Nanobody variants against a DUF424 family protein

The target is a DUF424 family protein from the DPANN group, possibly a single domain of it.

Target sequence: MLIVKEHIFEQTKTILAIVDEELLGKKIVEGNKILDLKSQFYKGKKMNELAILDKIRFSAQINAVGKKTISLLRKNKFIETTKTIGSVPYAQIILIRD

Starting nanobody, numbered sequentially along the chain: QVQLQESGGGLVQAGGSLRLSCAASGSLLSFQVFDWDRQAPGKQRELVATIDDDDDTLYADSVKGRFTISRDNAKNTVYLQMNSLKPEDTAVYYCNAMRRLPGGRVKFYWGQGTQVTVSS

This is the structural model for those sequences.
């Protein structure tokens, strides 16, 4: 299951925070790198694949964390490579429209 | 600059068929994903079907088994075959393409839409 939080900024632009459900509430640390998933930024709602894809198409940015989240985004061709903290993959995607 | 142009819409009786076309002004090989979306009056635009550069497809539940997305790279055209049409399928249908760009960016391109009207 994936958890999605929609953040609206500049009146109309949307950032989607997408995280694997099992990672929500955790803090991932590797050396001096920290990914704090206790943050309200990630505290969203359960959402299925089609609903996520619909929201992505109208968002300005995606902040994605977790193996399942990254797998969905890679499956749908939004990304090829990712970064990791510990064993947890993450990515930021900027979406551009004409 | 890439342009997408939809065609093939029109008026059709319930139970009938239509084939939509989306012609690209450039090569389809430069894109990773093509979509068909639709927007009925007073409703939000919704994803109908998607096909990627590996020919993997995904369909909205409301159209599964009735609609088929495909593409012809030689003609730079994406298709939506719509069978067993229902009045609920009445909408403007939009073609969409997505291209990955360097630096973790993606770019979407949209067509202008073609009207499909299904009479009861």
């Amino acid at each position: 299951m994936l958890i999605v939080k929609e953040h609206i900024f500049e009146q109309t632009k949307t950032i989607l925070a997408i995280v694997d459900e099992e990672l929500l509430g955790k803090k991932i640390v590797e050396g001096n790198k920290i990914l704090d998933l206790k943050s309200q930024f990630y505290k969203g709602k359960k959402m299925n694949e089609l609903a996520i894809l619909d929201k992505i198409r109208f968002s300005a940015q995606i902040n994605a964390v977790g193996k399942k989240t990254i797998s969905l985004l890679r499956k749908n061709k939004f990304i090829e490579t990712t970064k990791t903290i510990g064993s947890v993959p993450y990515a930021q995607i900027i979406l551009i429209r004409d | 600059q890439v342009q997408l142009q939809e065609s093939g819409g029109g008026l059709v009786q319930a139970g009938g068929s239509l084939r939509l076309s989306c012609a690209a002004s450039g090569s389809l090989l430069s894109f990773q994903v093509f979509d068909w979306d639709r927007q009925a009056p007073g409703k939000q635009r919704e994803l109908v079907a998607t096909i990627d550069d590996d020919d993997d497809t995904l369909y909205a539940d409301s159209v599964k088994g009735r609609f088929t997305i495909s593409r012809d790279n030689a003609k730079n055209t994406v298709y939506l075959q719509m069978n067993s049409l229902k009045p609920e399928d009445t909408a403007v249908y939009y073609c969409n393409a997505m291209r990955r760009l360097p630096g973790g960016r993606v770019k979407f391109y949209w067509g202008q839409g073609t009207q499909v009207t299904v009479s009861s």

All structures here, and all gains, losses and ties in binding, are computed rather than measured.

1. Asp53Val replaces a CDR2 residue that forms a salt bridge with target Lys77. In the prediction, this variant looks like a wash, and the starting design remains the current lead. Valine only grazes the lysine, but binder Asp54 also pairs with that charge and may cover the loss.

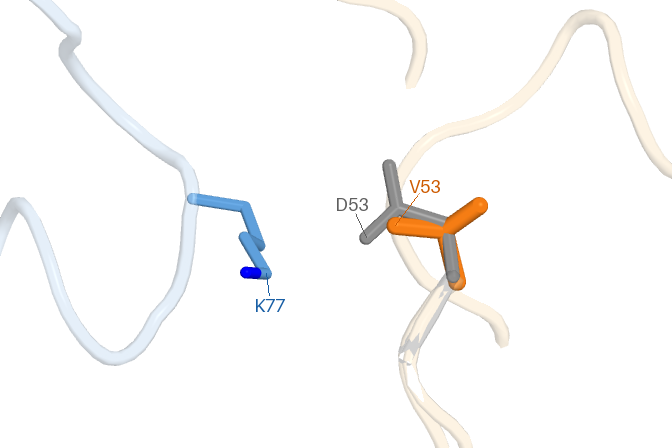
Asp53Val beside target Lys77, with the old side chain gray, the new one orange and target residues blue. These views use one predicted model apiece and draw its polar contacts as dashes; only those that persist from model to model count as bonds in the text.

2. Phe108Trp changes a CDR3 residue that lies against target Leu95 and Arg97 and shares a backbone hydrogen bond with Ile96. The predicted effect on binding is favorable, and this becomes the current lead. Tryptophan keeps the bond and meets target Arg57, Phe78 and Arg97, while binder Asp37, Leu47 and Trp110 gain packing. The broader ring may fit this version of the interface more snugly.

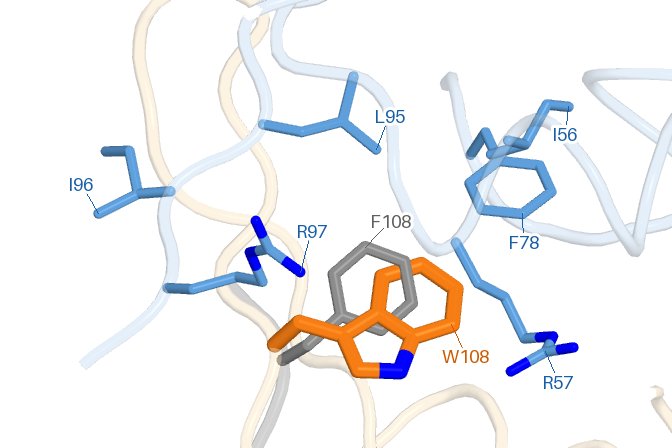
Phe108Trp with target Arg57, Phe78, Leu95, Ile96 and Arg97.

3. Gln32Asn shortens a CDR1 residue resting on target Lys77, and Gly104Leu adds a side chain where CDR3 hydrogen-bonds to the backbone of target Ile94. With both installed, the nanobody is predicted to be a superior binder and becomes the current lead. Asn32 hardly reaches Lys77, while Leu104 keeps the bond and settles against target Ile79. That hydrophobic contact could explain the gain, but neither replacement is tested alone.

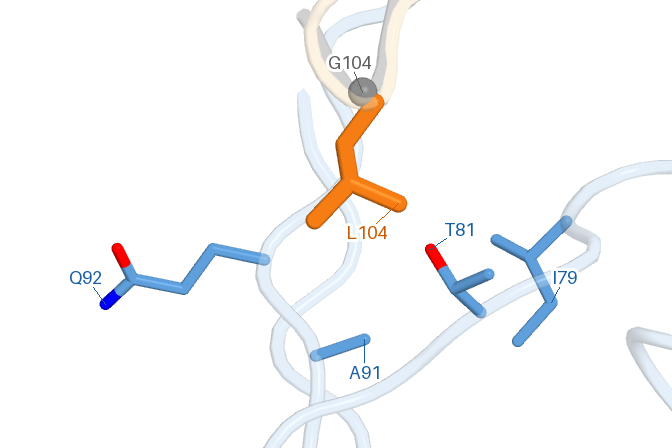
Gly104Leu with target Ile79, Thr81, Ala91 and Gln92.

4. Lys107Leu alters a CDR3 residue that leans on target Ile96 and forms a salt bridge with Asp98. Predicted binding is essentially unchanged, so the current lead stays. Leucine touches both residues, and binder Trp108 gains a backbone hydrogen bond to Asp98, perhaps offsetting the lost charge pair.

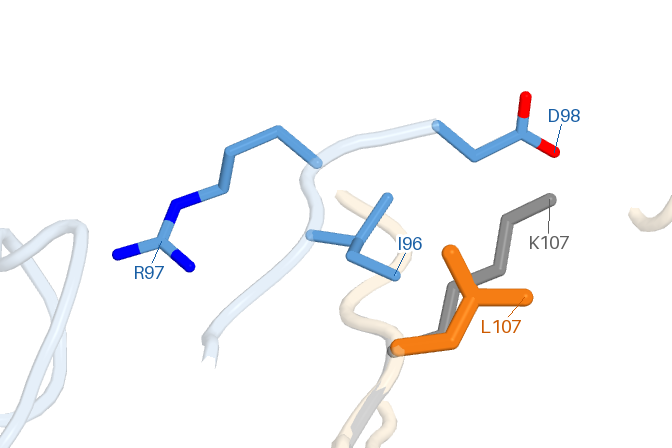
Lys107Leu with target Ile96, Arg97 and Asp98.

5. Met98His replaces a CDR3 residue in contact with target Lys77 and Phe78. The modelled variant looks about level with the current lead and is not kept. Histidine stays against Phe78 and hydrogen-bonds to the backbone of target Asn76 and Lys77. Burying a polar ring may cost about as much as these bonds return.

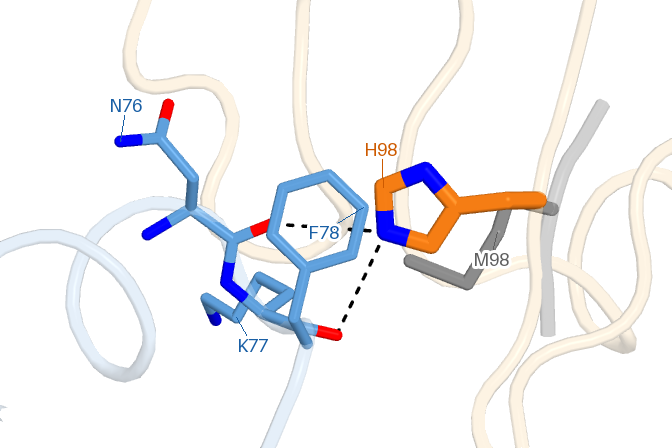
Met98His with target Asn76, Lys77 and Phe78.

6. Asp35Arg reverses the charge of a CDR1 residue that lies against target Arg57 in a salt bridge. The computed effect on binding is severely detrimental, and the variant is dropped. The new arginine only brushes target Leu53, Arg57 and Phe78. A bulky positive group beside Arg57 probably turns attraction into repulsion.

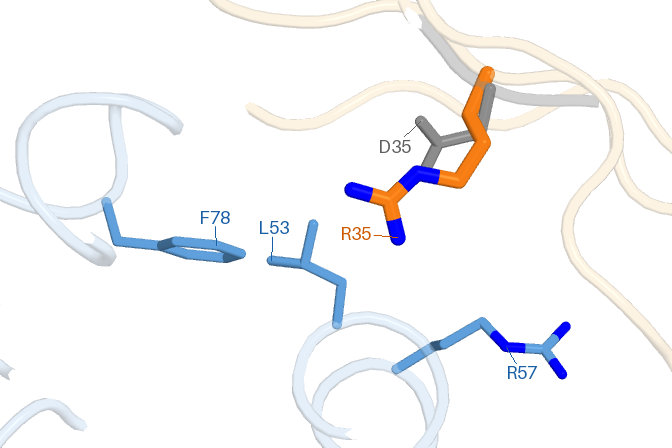
Asp35Arg with target Leu53, Arg57 and Phe78.

7. Arg100Phe replaces a CDR3 residue that runs along the target loop from Lys77 to Glu80, with a hydrogen bond to the Lys77 backbone and a salt bridge to Glu80. With it installed, the nanobody is predicted to be a far inferior binder and is set aside. The complex cannot be modelled reliably, so the new contacts are unknown, though phenylalanine could supply neither of arginine's polar interactions.

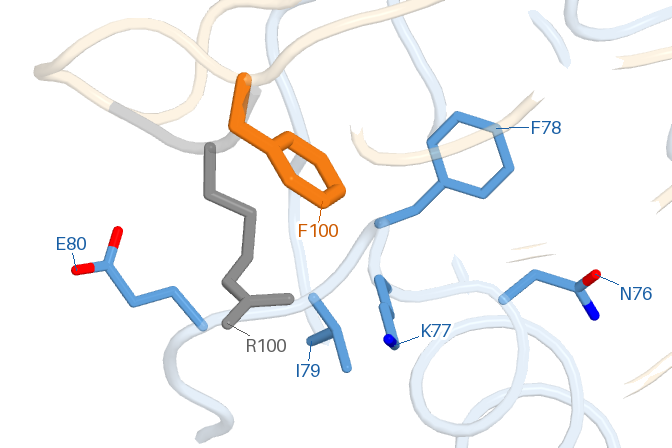
Arg100Phe with the target segment from Asn76 to Glu80.

8. Arg100Met puts a flexible, uncharged chain at the same site along the target loop. Predicted binding is badly compromised, and Arg100 stays. Methionine still reaches target Lys77, Ile79 and Glu80, but loses the Phe78 contact and both polar interactions. Together, the two replacements suggest that this site needs arginine's charged tip as well as its bulk.

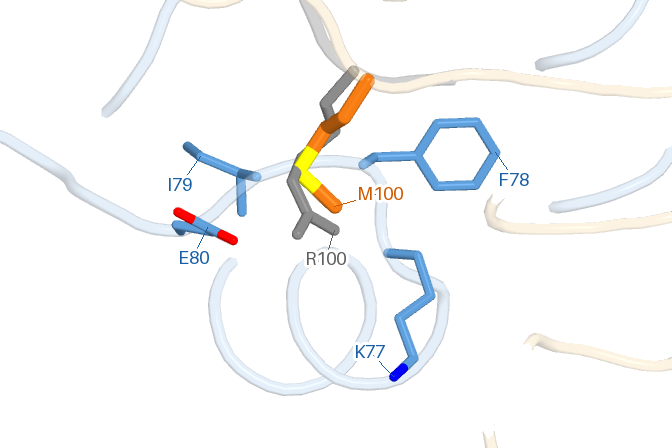
Arg100Met with target Lys77, Phe78, Ile79 and Glu80.

9. Leu104Phe enlarges the CDR3 residue that rests on target Ile79 and bonds to the Ile94 backbone. In the model this looks like a tie, so leucine is retained. The ring keeps the bond but trades Ile79 for target Thr81, Thr82 and Ala91, apparently an even exchange.

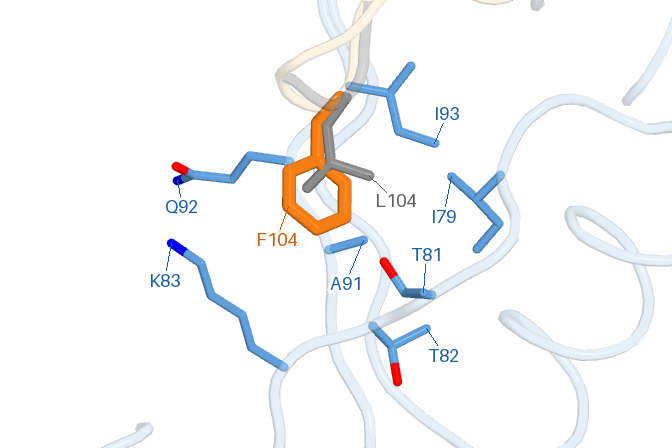
Leu104Phe with target Ile79, Thr81, Thr82 and Ala91.

10. Leu58Ile, Asn96Phe and Leu104Phe come together. In the current lead, CDR2 Leu58 sits against target Leu50, CDR3 Asn96 grazes target Arg57, and Leu104 meets target Ile79. The predicted effect is strongly unfavorable, and none is kept. Ile58 only skims the target, Phe96 finds no lasting partner, and Phe104 touches target Thr81. Binder Arg105 and Val106 also lose strand contacts. Since Leu104Phe alone is neutral, suspicion falls on the other two replacements or on the combination.

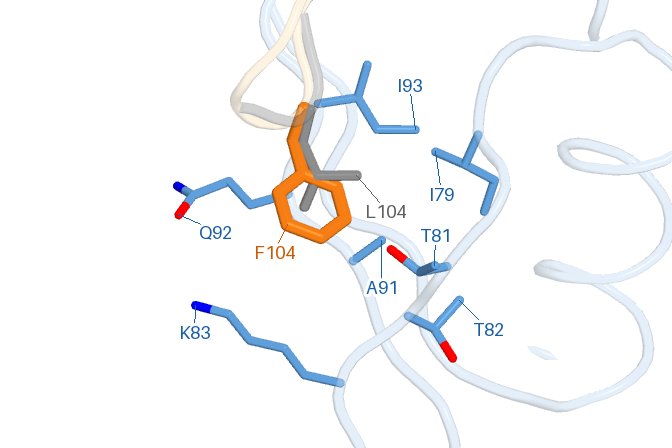
Leu104Phe with target Ile79, Thr81, Thr82 and Ala91.

11. Trp108Phe restores the original CDR3 residue where tryptophan now contacts target Arg57 and Phe78 and bonds to the Ile96 backbone. The result is predicted to be an equivalent binder, and the current lead stays. Phenylalanine keeps the bond and meets target Phe78, Leu95 and Arg97. Tryptophan's earlier advantage seems to depend on the surrounding sequence.

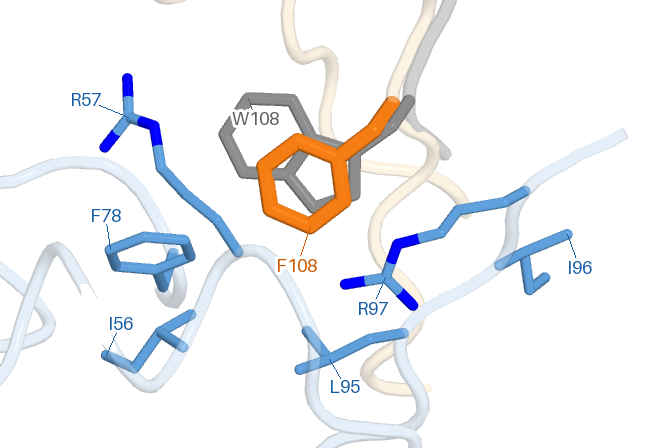
Trp108Phe with target Arg57, Phe78, Leu95, Ile96 and Arg97.

12. Asp52Thr removes a charge from a CDR2 residue that touches target Lys77 without a salt bridge. Binding is predicted to improve, making this the current lead. Threonine keeps the contact, binder Asn32 joins it, and framework Leu47 gains target Leu50 and Leu53, although some contacts with target Asp54, Arg57 and Phe58 go. Shedding an unpaired charge from the acidic CDR2 may let the surfaces settle better.

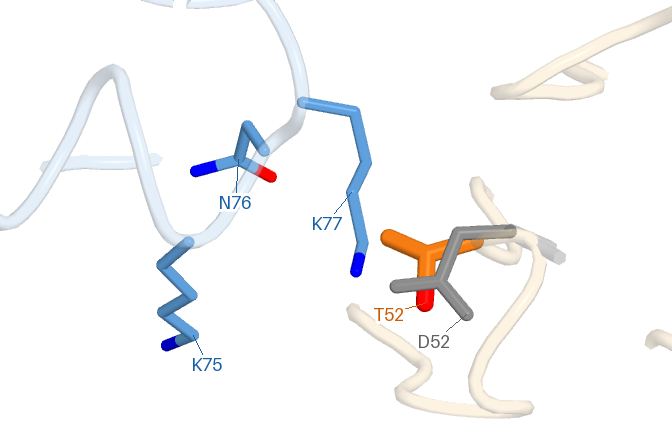
Asp52Thr with target Lys75, Asn76 and Lys77.

13. Lys107Leu is tried on the new lead, where the CDR3 lysine still contacts target Ile96 and pairs with Asp98. Predicted binding is much the same, and lysine stays. Leucine holds Ile96, and binder Trp108 again gains a backbone bond to Asp98. The salt bridge appears replaceable in both backgrounds.

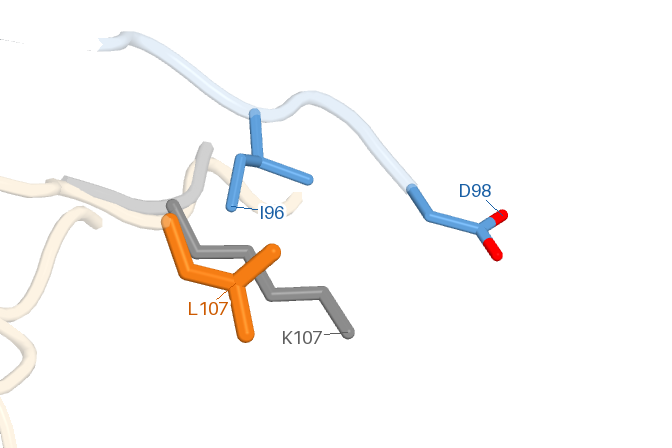
Lys107Leu with target Ile96 and Asp98.

14. Leu101Pro changes a CDR3 residue with only a glancing contact to target Ile96. The modelled variant looks like a long step backward and is discarded. Proline has no stable target contact, binder Leu104 leaves target Ile79, and binder Lys107 leaves Ile96. Proline's restricted backbone probably distorts the loop that positions them.

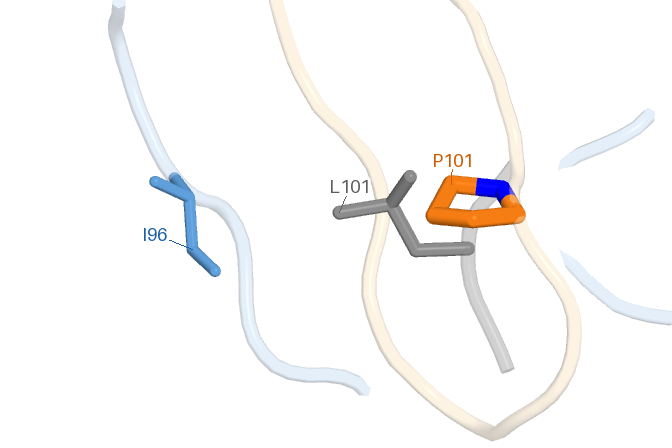
Leu101Pro with target Ile96.

15. Trp108Phe returns with Thr52 in place, the tryptophan still lying against target Arg57 and Phe78. The computed effect on binding is neutral, and the current lead is unchanged. Phenylalanine again meets target Phe78, Leu95 and Arg97 and keeps the Ile96 backbone bond, suggesting that either ring serves here.

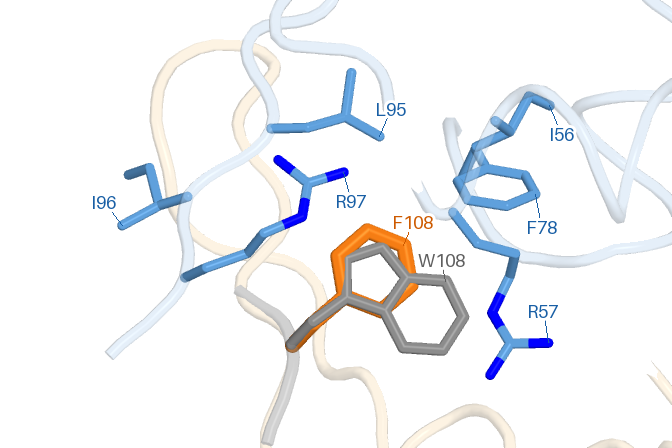
Trp108Phe with target Arg57, Phe78, Leu95, Ile96 and Arg97.

16. Tyr59Phe removes the hydroxyl from a CDR2 residue that just brushes target Leu50. The variant is expected to be a comparable binder and is not carried forward. Phenylalanine makes the same faint contact, so the hydroxyl seems to contribute little.

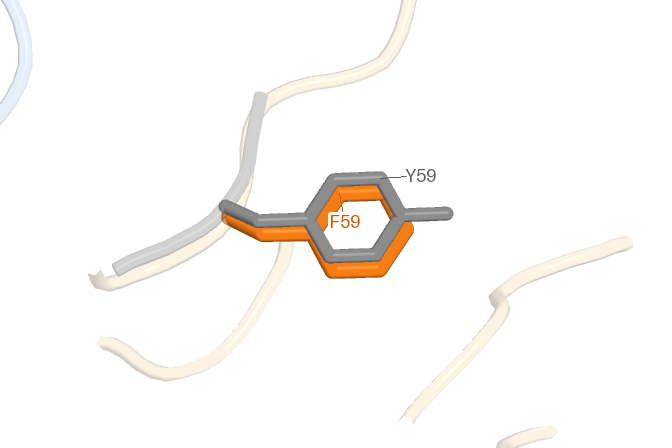
Tyr59Phe, with no target residue near enough to draw.

17. Asp55Tyr, Met98His and Trp108Phe are combined. CDR2 Asp55 has no lasting target contact, Met98 touches target Lys77 and Phe78, and Trp108 touches target Arg57 and Phe78. Predicted binding improves, and all three enter the current lead. Tyr55 also lacks a steady partner, His98 bonds to the target Asn76 backbone, and Phe108 meets target Arg57, Phe78, Leu95 and Arg97. Binder Arg100 loses its hydrogen bond to target Lys77. Met98His and Trp108Phe were each neutral alone and Asp55Tyr is never isolated, so the contacts do not settle the cause.

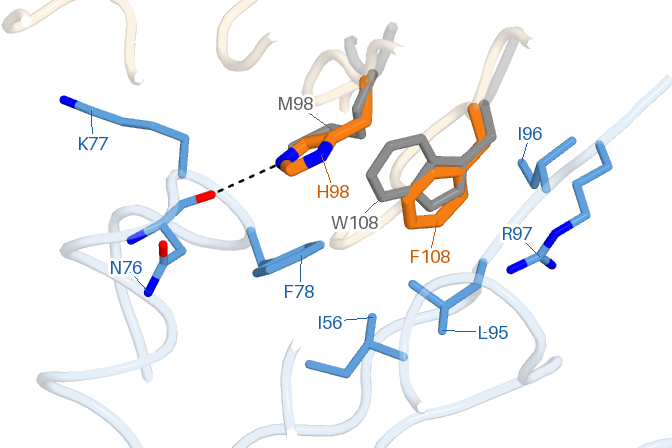
Trp108Phe and Met98His with target Asn76, Lys77, Phe78, Leu95, Ile96 and Arg97.

This last variant is the best overall, with a confidently modelled interface and far better predicted binding than the start. It carries Gln32Asn, Asp52Thr, Asp55Tyr, Met98His and Gly104Leu, with position 108 back to phenylalanine.

Final sequence: QVQLQESGGGLVQAGGSLRLSCAASGSLLSFNVFDWDRQAPGKQRELVATITDDYDTLYADSVKGRFTISRDNAKNTVYLQMNSLKPEDTAVYYCNAHRRLPGLRVKFYWGQGTQVTVSS

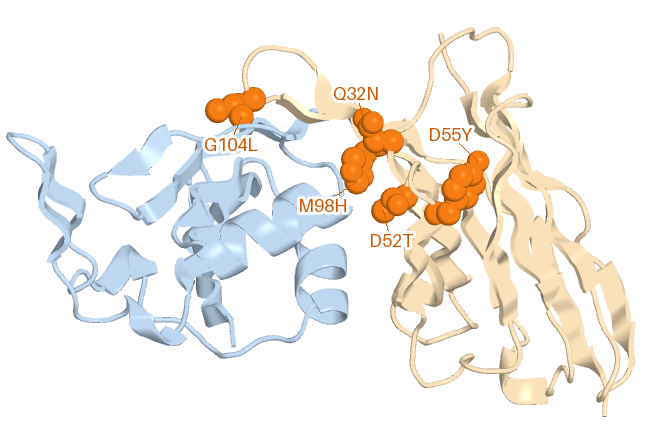
The final complex, with the target pale blue, the binder pale orange and side chains that differ from the start as orange spheres.

Against this target, the predictions favor a CDR3 that pairs with the Ile94 to Ile96 strand through the backbone of binder positions 104, 106 and 108. Position 104 suits leucine or phenylalanine, Val106 covers target Phe78 and Leu95, and either phenylalanine or tryptophan serves at 108. Binder Leu47 and Leu58 provide hydrophobic cover for the target helix around Leu50.

The favored charges are arginine at binder position 100, facing target Glu80, and acidic residues near target Arg57, as at binder positions 35 and 37. Target Lys77 pairs with binder Asp53 and Asp54, but the Asp53 charge is dispensable and threonine is preferred to aspartate at 52. Binder positions 59, 98 and 107 tolerate the replacements tried. The predictions argue against arginine at 35, a hydrophobic substitute for Arg100, proline at 101, and the combination of Ile58, Phe96 and Phe104.